# Replacements in a minibinder against a bacterial MGMT family protein

The target is a bacterial protein of the MGMT family.

Target sequence: MYSLNLKRKGNCFEEVYKVVRNIPEGKVMTYGQISRILGISPRTVGWALHSNKDPVNVPCHRVVNKDGRIAPGYVFGGQGEQRMKLISEGIEFIDDCHVNKSFIVC

Starting minibinder sequence: SNAPPVKILEELLDDDYYAPDPDEMIRKSKKRARKLAKAVKDPEIKALAEQALDLFNQLEEAHKNGASDSEKEAIMQQIDAIEKQIAELLAQ

The two are predicted to dock like this:
């Protein structure tokens, strides 16, 4: 049945934040992984992370795209800041803006 | 466009968060929804793609007017439901 997986009660942003809170330091998730866990579009995941008001407790810097690319407009200081946070957590990059995919949680 | 509707839908739902802000997300999504409506021959799928485009316009207006996260979430839920319906119809 199509509609049951899309039933959300106006809390989908908070559901995104709950998933993101549980991403371990030294790992990342993708927008698509969160999308599949919650049954919402990756666009909605991205918008929730852009609206995050608590980056200390909701580490949205640990979310990357399917290729491991960090956000060009990371809202808490830009792409360079996201890169520096991830490096400080032990994440390895394959170029200036893509994390090594081995760091994506299973 | 020569792209098949399934590929255009995949682009609309793609796991590539490029937009630095919601306005860019809306702009890209509207472009892809228009492309999908143009590419499909099935009038039901075409009408759904046009409904999604109208909801993206509503989302844009809500964002511009400072609507609550709850109001914007509700609009996004409707868009996500429509995109899932399109995906199911295209898979038949």
């Amino acid at each position: 049945m199509y509609s049951l997986n899309l039933k959300r009660k106006g809390n989908c942003f908070e559901e995104v934040y709950k998933v993101v809170r549980n991403i371990p330091e030294g790992k990342v998730m993708t927008y698509g992984q969160i999308s599949r866990i919650l049954g919402i579009s990756p666009r909605t995941v991205g918008w929730a992370l852009h609206s995050n008001k608590d980056p200390v407790n909701v580490p949205c810097h640990r979310v990357v795209n399917k290729d491991g690319r960090i956000a060009p407009g990371y809202v808490f200081g830009g792409q360079g800041e996201q890169r520096m946070k991830l490096i400080s957590e032990g994440i390895e990059f394959i170029d200036d803006c893509h994390v090594n995919k081995s760091f994506i949680v299973c | 466009s020569n792209a098949p509707p399934v590929k255009i839908l995949e682009e609309l739902l793609d796991d590539d968060y490029y937009a630095p802000d919601p306005d860019e997300m809306i702009r890209k999504s509207k472009k892809r929804a228009r492309k999908l409506a143009k590419a499909v021959k099935d009038p039901e799928i075409k009408a759904l793609a046009e409904q999604a485009l109208d909801l993206f316009n509503q989302l844009e207006e809500a964002h511009k007017n400072g609507a609550s996260d709850s109001e914007k979430e509700a609009i996004m839920q409707q868009i996500d439901a429509i995109e899932k319906q399109i995906a199911e119809l295209l898979a038949q």

Binding was never measured here, and every structure and outcome comes from a computer prediction.

## 1. Ile26Leu

Ile26, in the binder's helix 2, rests against the target's Trp47. If the binder carried Ile26Leu, would its predicted binding get stronger?

No, it would stay about the same. Leucine also reaches Trp47, so either hydrophobic shape seems to serve, although the binder's Asp80 loses a hydrogen bond to the target's Thr44. The starting design remains the template, the best version yet and the basis for the next replacement.

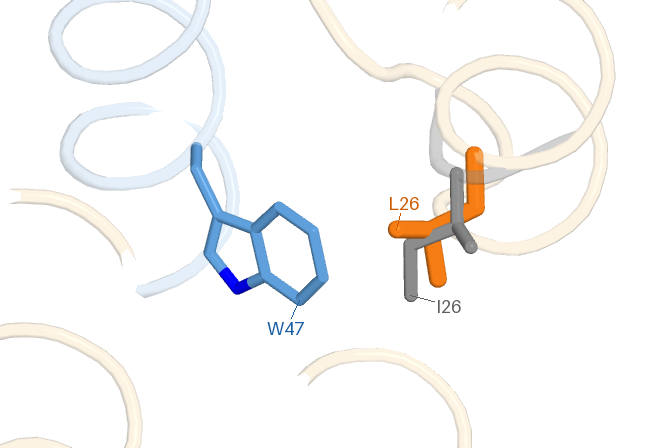
Ile26Leu beside the target's Trp47, with the old side chain in gray, the new one in orange and target residues in blue. Throughout, dashed lines are the polar contacts of just the one model drawn; the text goes by what most predictions agree on, which may be fewer bonds.

## 2. Tyr17Gln

The binder's loop residue Tyr17 only grazes the target's Asn65 and Pro72. Would Tyr17Gln be expected to disrupt binding?

No, predicted binding looks undisturbed. Glutamine makes no lasting contact, while the binder's Asp15 now meets the target's Pro42, and its Pro20 meets Gly46 and Ala71. The tyrosine ring probably contributes little. The template keeps Tyr17.

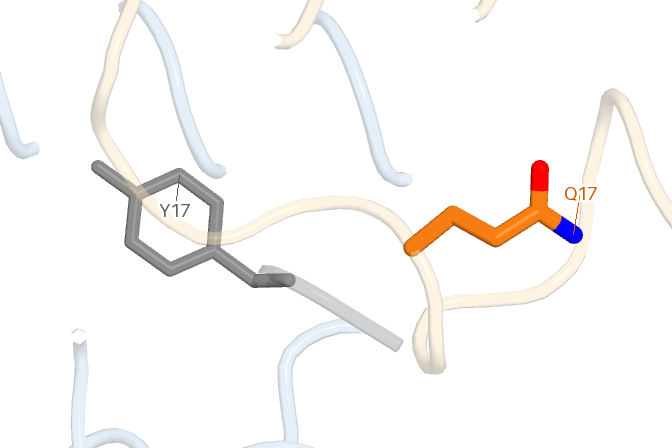
Tyr17Gln, with the old binder laid onto the new pose and no target residue near enough to draw.

## 3. Pro22Lys + Met76Leu

In the binder, Pro22 of helix 2 lies against the target's Trp47 and His50, and Met76 of helix 4 against Phe13, Thr44 and Trp47. With Pro22Lys + Met76Leu, is predicted binding tightened or loosened?

Tightened, by the look of it. Lys22 keeps proline's contacts and adds a hydrogen bond to the target's Ser51. Leu76 keeps methionine's and also reaches the target's Arg43. Leucine may fit this largely nonpolar patch more snugly, but neither replacement can be credited alone. Both enter the template.

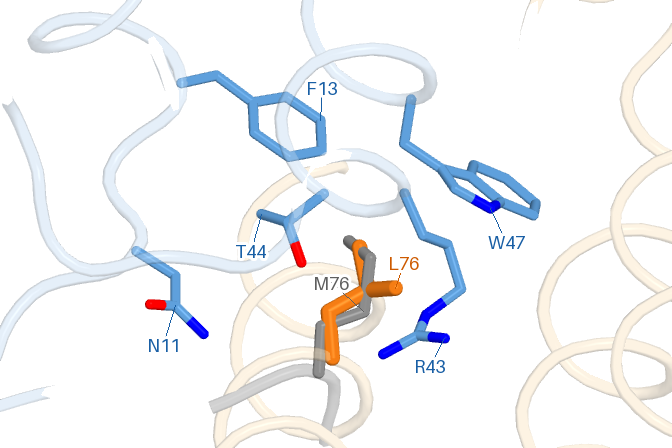
Met76Leu among the target's Asn11, Phe13, Arg43, Thr44 and Trp47.

## 4. Glu83Lys

Glu83, in the binder's helix 4, forms a salt bridge with the target's Arg43. How would Glu83Lys change the binder's modelled engagement with the target?

It weakens engagement sharply, and the binder can no longer be placed reliably. Reversing the charge probably turns attraction to Arg43 into repulsion. Glu83 stays.

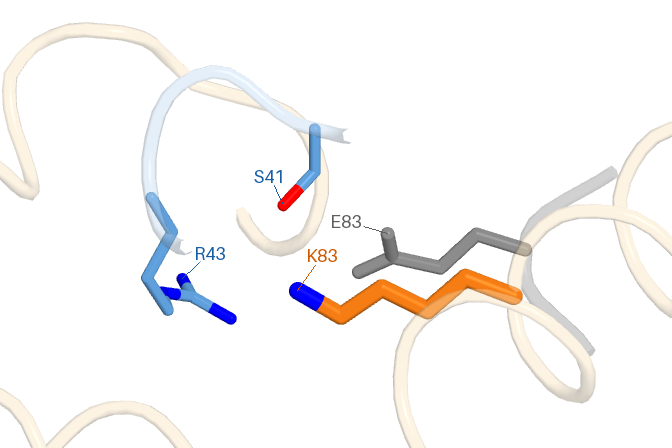
Glu83Lys near the target's Ser41 and Arg43.

## 5. Lys22Phe

The binder's Lys22 lies along the target's Trp47 and His50 and hydrogen-bonds to Ser51. If the binder carried Lys22Phe, would stronger binding be predicted?

No, predicted binding hardly moves. Phenylalanine touches the same rings but gives up the hydrogen bond. That bond may be dispensable, or aromatic contact may make up for it. The template retains lysine.

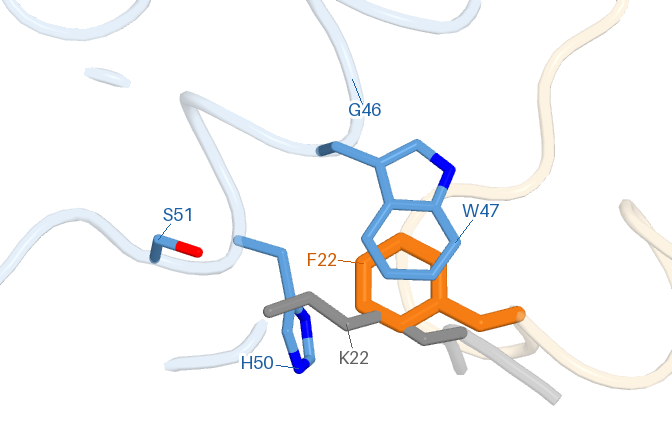
Lys22Phe alongside the target's Gly46, Trp47, His50 and Ser51.

## 6. His63Phe

His63, in the binder's helix 3, leans on the target's Trp47. Would His63Phe disrupt binding in the prediction?

Yes, it is predicted to weaken. Phenylalanine still meets Trp47, but the binder's Tyr18 loses touch with the target's Asn65, and its Lys22 no longer bonds to Ser51. The larger, nonpolar ring may nudge the binder out of position, though losing the Ser51 bond did no evident harm in design 5. His63 is kept.

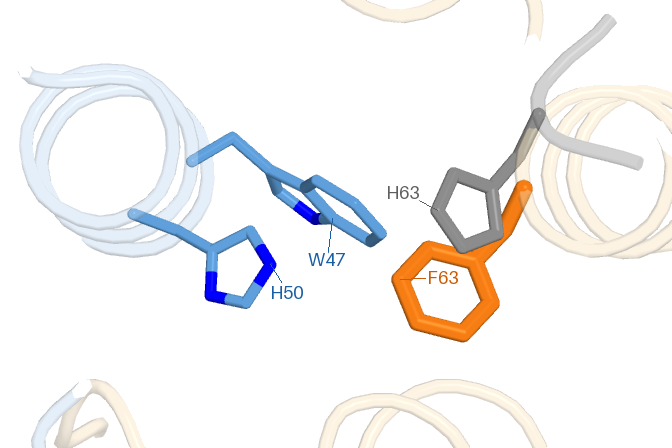
His63Phe next to the target's Trp47 and His50.

## 7. Leu76Ile

The binder's Leu76 nestles among the target's Phe13, Arg43, Thr44 and Trp47. With Leu76Ile, is modelled binding tightened or loosened?

Loosened considerably, it appears. Isoleucine keeps the other contacts but misses Arg43. That arginine also loses its salt bridge with the binder's Asp80, while gaining a hydrogen bond with the binder's Ser29. Isoleucine branches closer to the backbone than leucine or methionine, which may fit poorly here and unsettle the nearby charges. Leu76 stays.

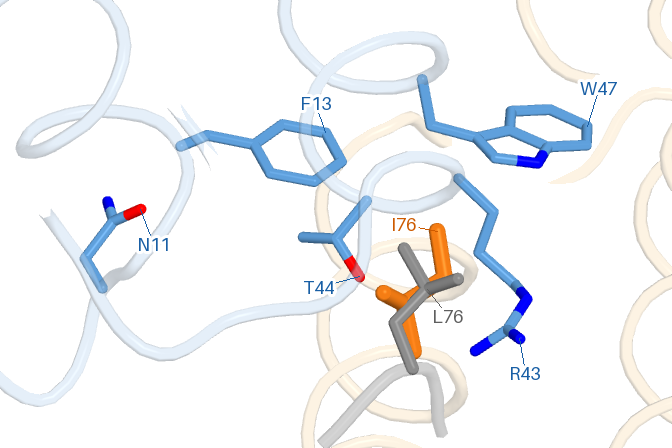
Leu76Ile surrounded by the target's Asn11, Phe13, Arg43, Thr44 and Trp47.

## 8. Leu76Asp

The template's Leu76 still touches the target's Phe13, Arg43, Thr44 and Trp47. How would Leu76Asp be expected to change engagement?

It greatly weakens predicted engagement, leaving no trustworthy arrangement of the complex. Despite the nearby arginine, burying a charge against aromatic rings probably costs too much, and leucine's hydrophobic contact is lost as well. The template is unchanged.

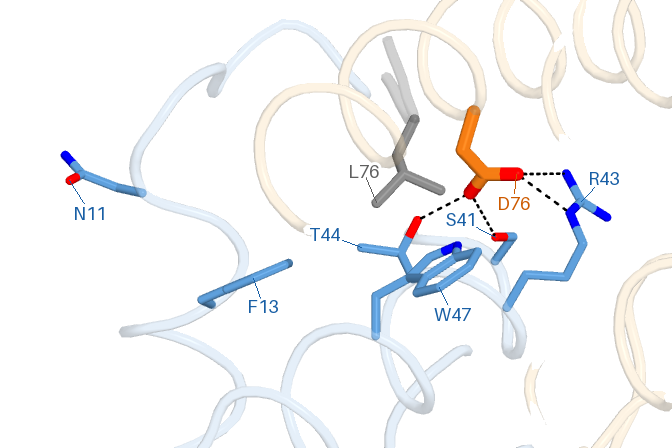
Leu76Asp with the target's Asn11, Phe13, Ser41, Arg43, Thr44 and Trp47.

## 9. Arg32Ile

Arg32, in the binder's helix 2, has no consistent contact with the target. If the binder carried Arg32Ile, would its computed binding get stronger?

Yes, it is predicted to strengthen. Isoleucine makes no regular contact either, and the only addition is between the binder's Asp15 and the target's Asn65. The contacts do not really explain the gain, which may arise indirectly through the binder's own fold. Ile32 joins the template.

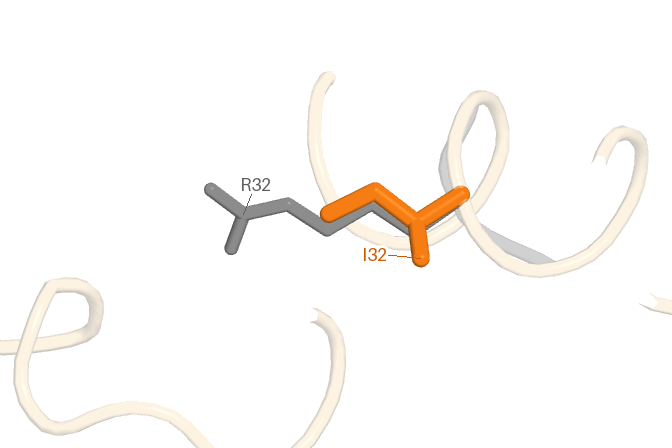
Arg32Ile, with no target residue close enough to show.

## 10. Met25Gln

In the template, Met25 of helix 2 rests on the target's Trp47. Would Met25Gln disrupt the modelled binding?

No, it enhances predicted binding. Glutamine trades the nonpolar contact for a hydrogen bond to Trp47. Tryptophan's ring carries an NH group that can donate to an amide oxygen, so a polar side chain of similar length may anchor it more precisely. Gln25 is carried forward.

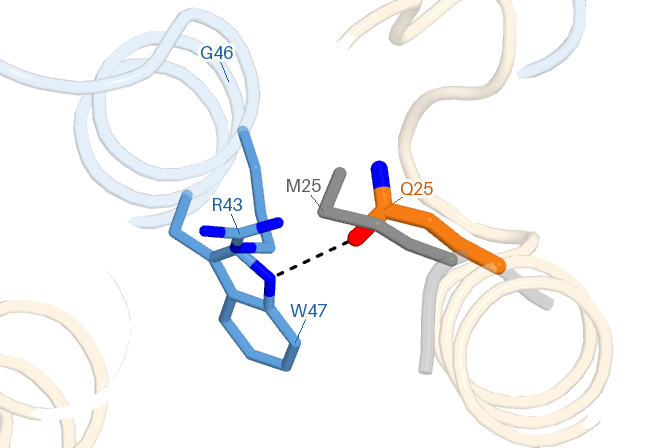
Met25Gln facing the target's Arg43, Gly46 and Trp47.

## 11. Lys22Asp + Leu76Met

The binder's Lys22 now touches the target's Trp47 and His50, and its Leu76 touches Phe13, Arg43, Thr44 and Trp47. With Lys22Asp + Leu76Met, is binding predicted to tighten or loosen?

It looks much looser, and the binder shifts on the target. Asp22 has no stable partner, and Met76 reaches only Arg43 and Trp47. The binder's Gln25 and Ile26 let go of Trp47, its loop residues Tyr18 and Pro20 move in, and its Asp69 loses a hydrogen bond to the target's Ser51.

The starting design accommodated methionine at 76, so the short, charged aspartate is a plausible culprit, but the effects cannot be separated. Neither replacement is kept.

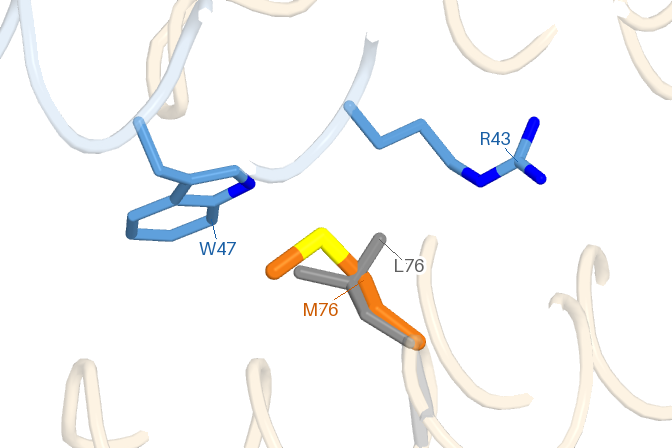
Leu76Met near the target's Arg43 and Trp47, with the old binder overlaid on the new pose.

## 12. Asp80Ser

Asp80, in the binder's helix 4, hydrogen-bonds to the side chain and backbone of the target's Ser41 and to Thr44, and forms a salt bridge with Arg43. How would Asp80Ser alter predicted engagement?

It weakens engagement severely. Serine merely brushes Ser41, and a new hydrogen bond from the backbone of the binder's Leu12 to the target's Arg43 does not compensate. Serine is probably too short, and lacks the charge, to hold this polar cluster. Asp80 remains.

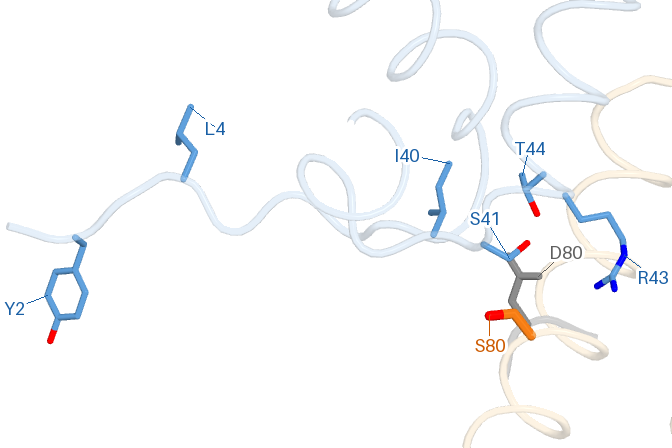
Asp80Ser with the target's Tyr2, Leu4, Ile40, Ser41, Arg43 and Thr44.

## 13. Ile79Leu

Ile79, in the binder's helix 4, makes only glancing contact with the target's Arg43. If the binder carried Ile79Leu, would binding be expected to strengthen?

No, it is predicted to stay much the same. Leucine is just as marginal a contact, which suggests that either isomer suits this spot. New links from the binder's Tyr17 to the target's Arg43, and from its Tyr18 to Arg69, bring no clear benefit. The template keeps Ile79.

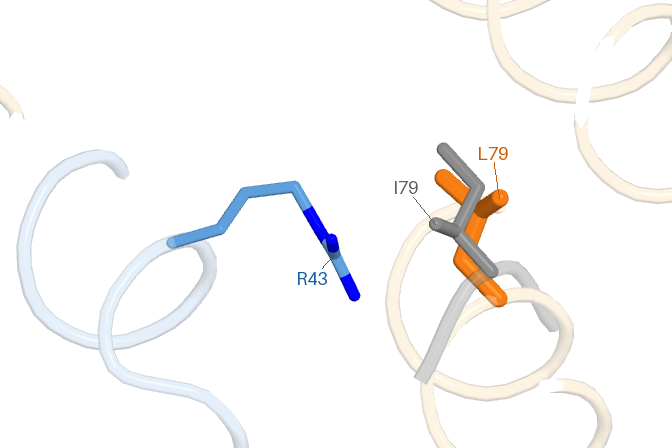
Ile79Leu beside the target's Arg43.

## 14. Gln77Pro

Gln77, also in the binder's helix 4, sits against the target's Cys12. Would Gln77Pro be predicted to disrupt binding?

Yes, modelled binding suffers. Proline scarcely reaches Cys12. It also lacks the backbone NH needed for helical hydrogen bonding, so it may strain the helix that carries Leu76 and Asp80. Gln77 stays.

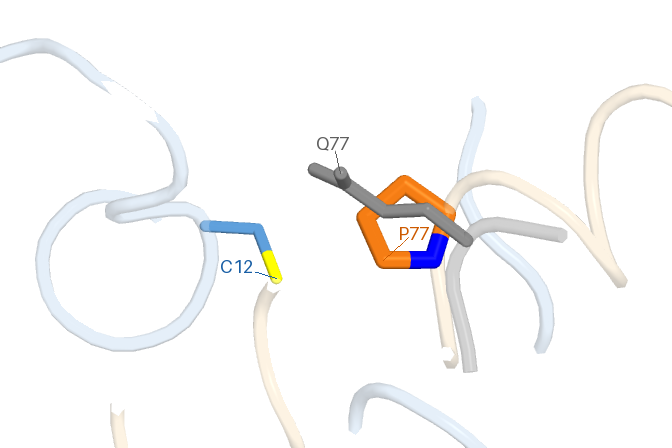
Gln77Pro next to the target's Cys12.

## 15. Leu76Phe + Lys84Gln

In the binder's helix 4, Leu76 contacts the target's Phe13, Arg43, Thr44 and Trp47, while Lys84 has no regular partner on the target. With Leu76Phe + Lys84Gln, is computed binding tightened or loosened?

Markedly loosened, by the look of it. Phe76 meets the same residues as leucine, and Gln84 stays clear of the target. The binder's Leu59 and Lys72 lose Trp47, and its Asp14 loses a salt bridge with the target's Lys66. Fresh contacts from the binder's Tyr17 to Arg43 and Asp80 to Ile40 do not make up for this.

The bulky ring may crowd its neighbors away from Trp47, though a role for Lys84Gln cannot be excluded. Both are set aside.

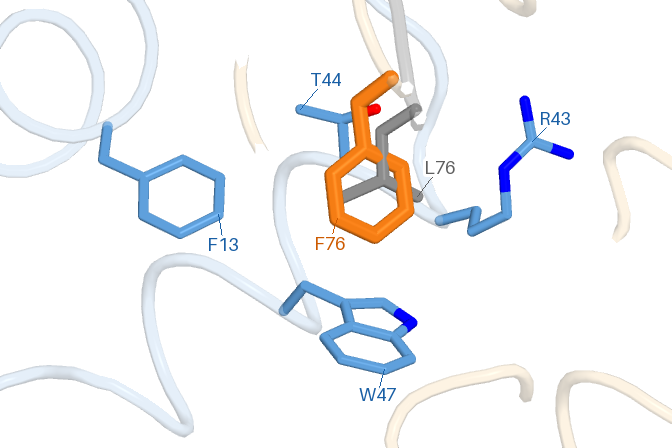
Leu76Phe among the target's Phe13, Arg43, Thr44 and Trp47.

## 16. Ala19Leu

The binder's loop residue Ala19 makes no sustained contact with the target. How would Ala19Leu change engagement in the prediction?

It leaves engagement essentially unchanged. Leucine reaches the target's Tyr31 and Ala71, and the binder's Asp16 gains a salt bridge with Lys66. Extra contacts from a possibly flexible loop may simply be worth little. Ala19 is retained.

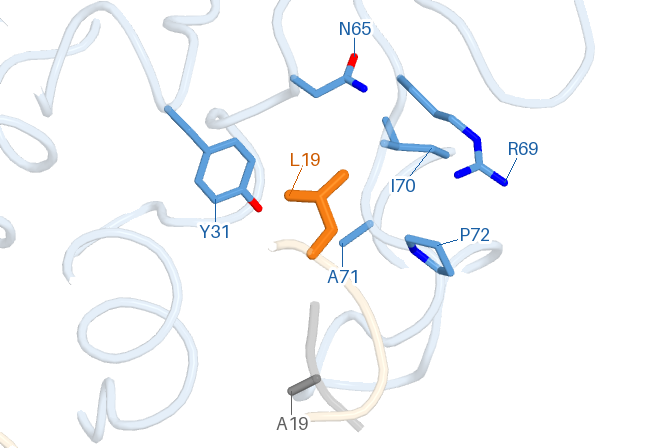
Ala19Leu near the target's Tyr31, Asn65, Arg69, Ile70, Ala71 and Pro72, with the old binder superimposed on the new pose.

## What this target wants from a binder

The best overall is design 10, which carries Pro22Lys + Met25Gln + Arg32Ile + Met76Leu. It is predicted to bind far better than the start, with a confidently modelled interface.

Final sequence: SNAPPVKILEELLDDDYYAPDKDEQIRKSKKIARKLAKAVKDPEIKALAEQALDLFNQLEEAHKNGASDSEKEAILQQIDAIEKQIAELLAQ

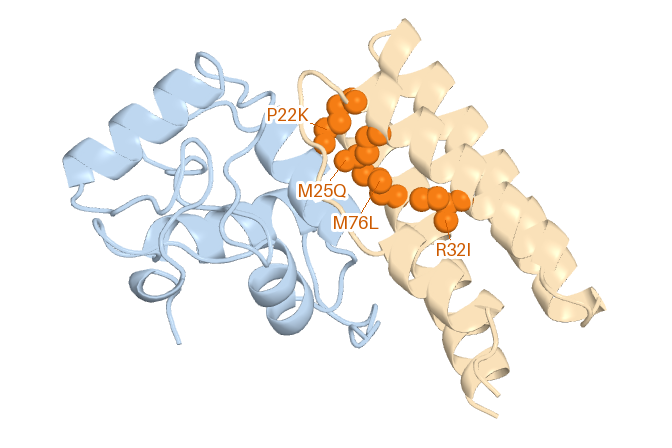
The final complex, with the target in pale blue, the binder in pale orange and side chains that differ from the start as orange spheres.

The predictions favor a binder that surrounds the target's Trp47. Binder residues Lys22, Ile26, Leu59, His63, Lys72 and Leu76 lie against it, and Gln25 adds a hydrogen bond. Leucine is the preferred side chain at 76, where it also reaches the target's Phe13, and histidine does better than phenylalanine at 63.

They also favor acidic side chains facing the target's Arg43: glutamate at binder position 83, and aspartate at 80, which bonds to the target's Ser41 and Thr44 as well. Isoleucine at 32 helps for unclear reasons, while positions 17, 19, 26 and 79 tolerate the replacements tried, as does 22 with phenylalanine.

The changes to avoid, on these predictions, are isoleucine or aspartate at 76, loss of the acid at 80, a positive charge at 83 and proline at 77 in helix 4. Aspartate at 22 and phenylalanine at 76 are also suspect, though each was tried only alongside another replacement.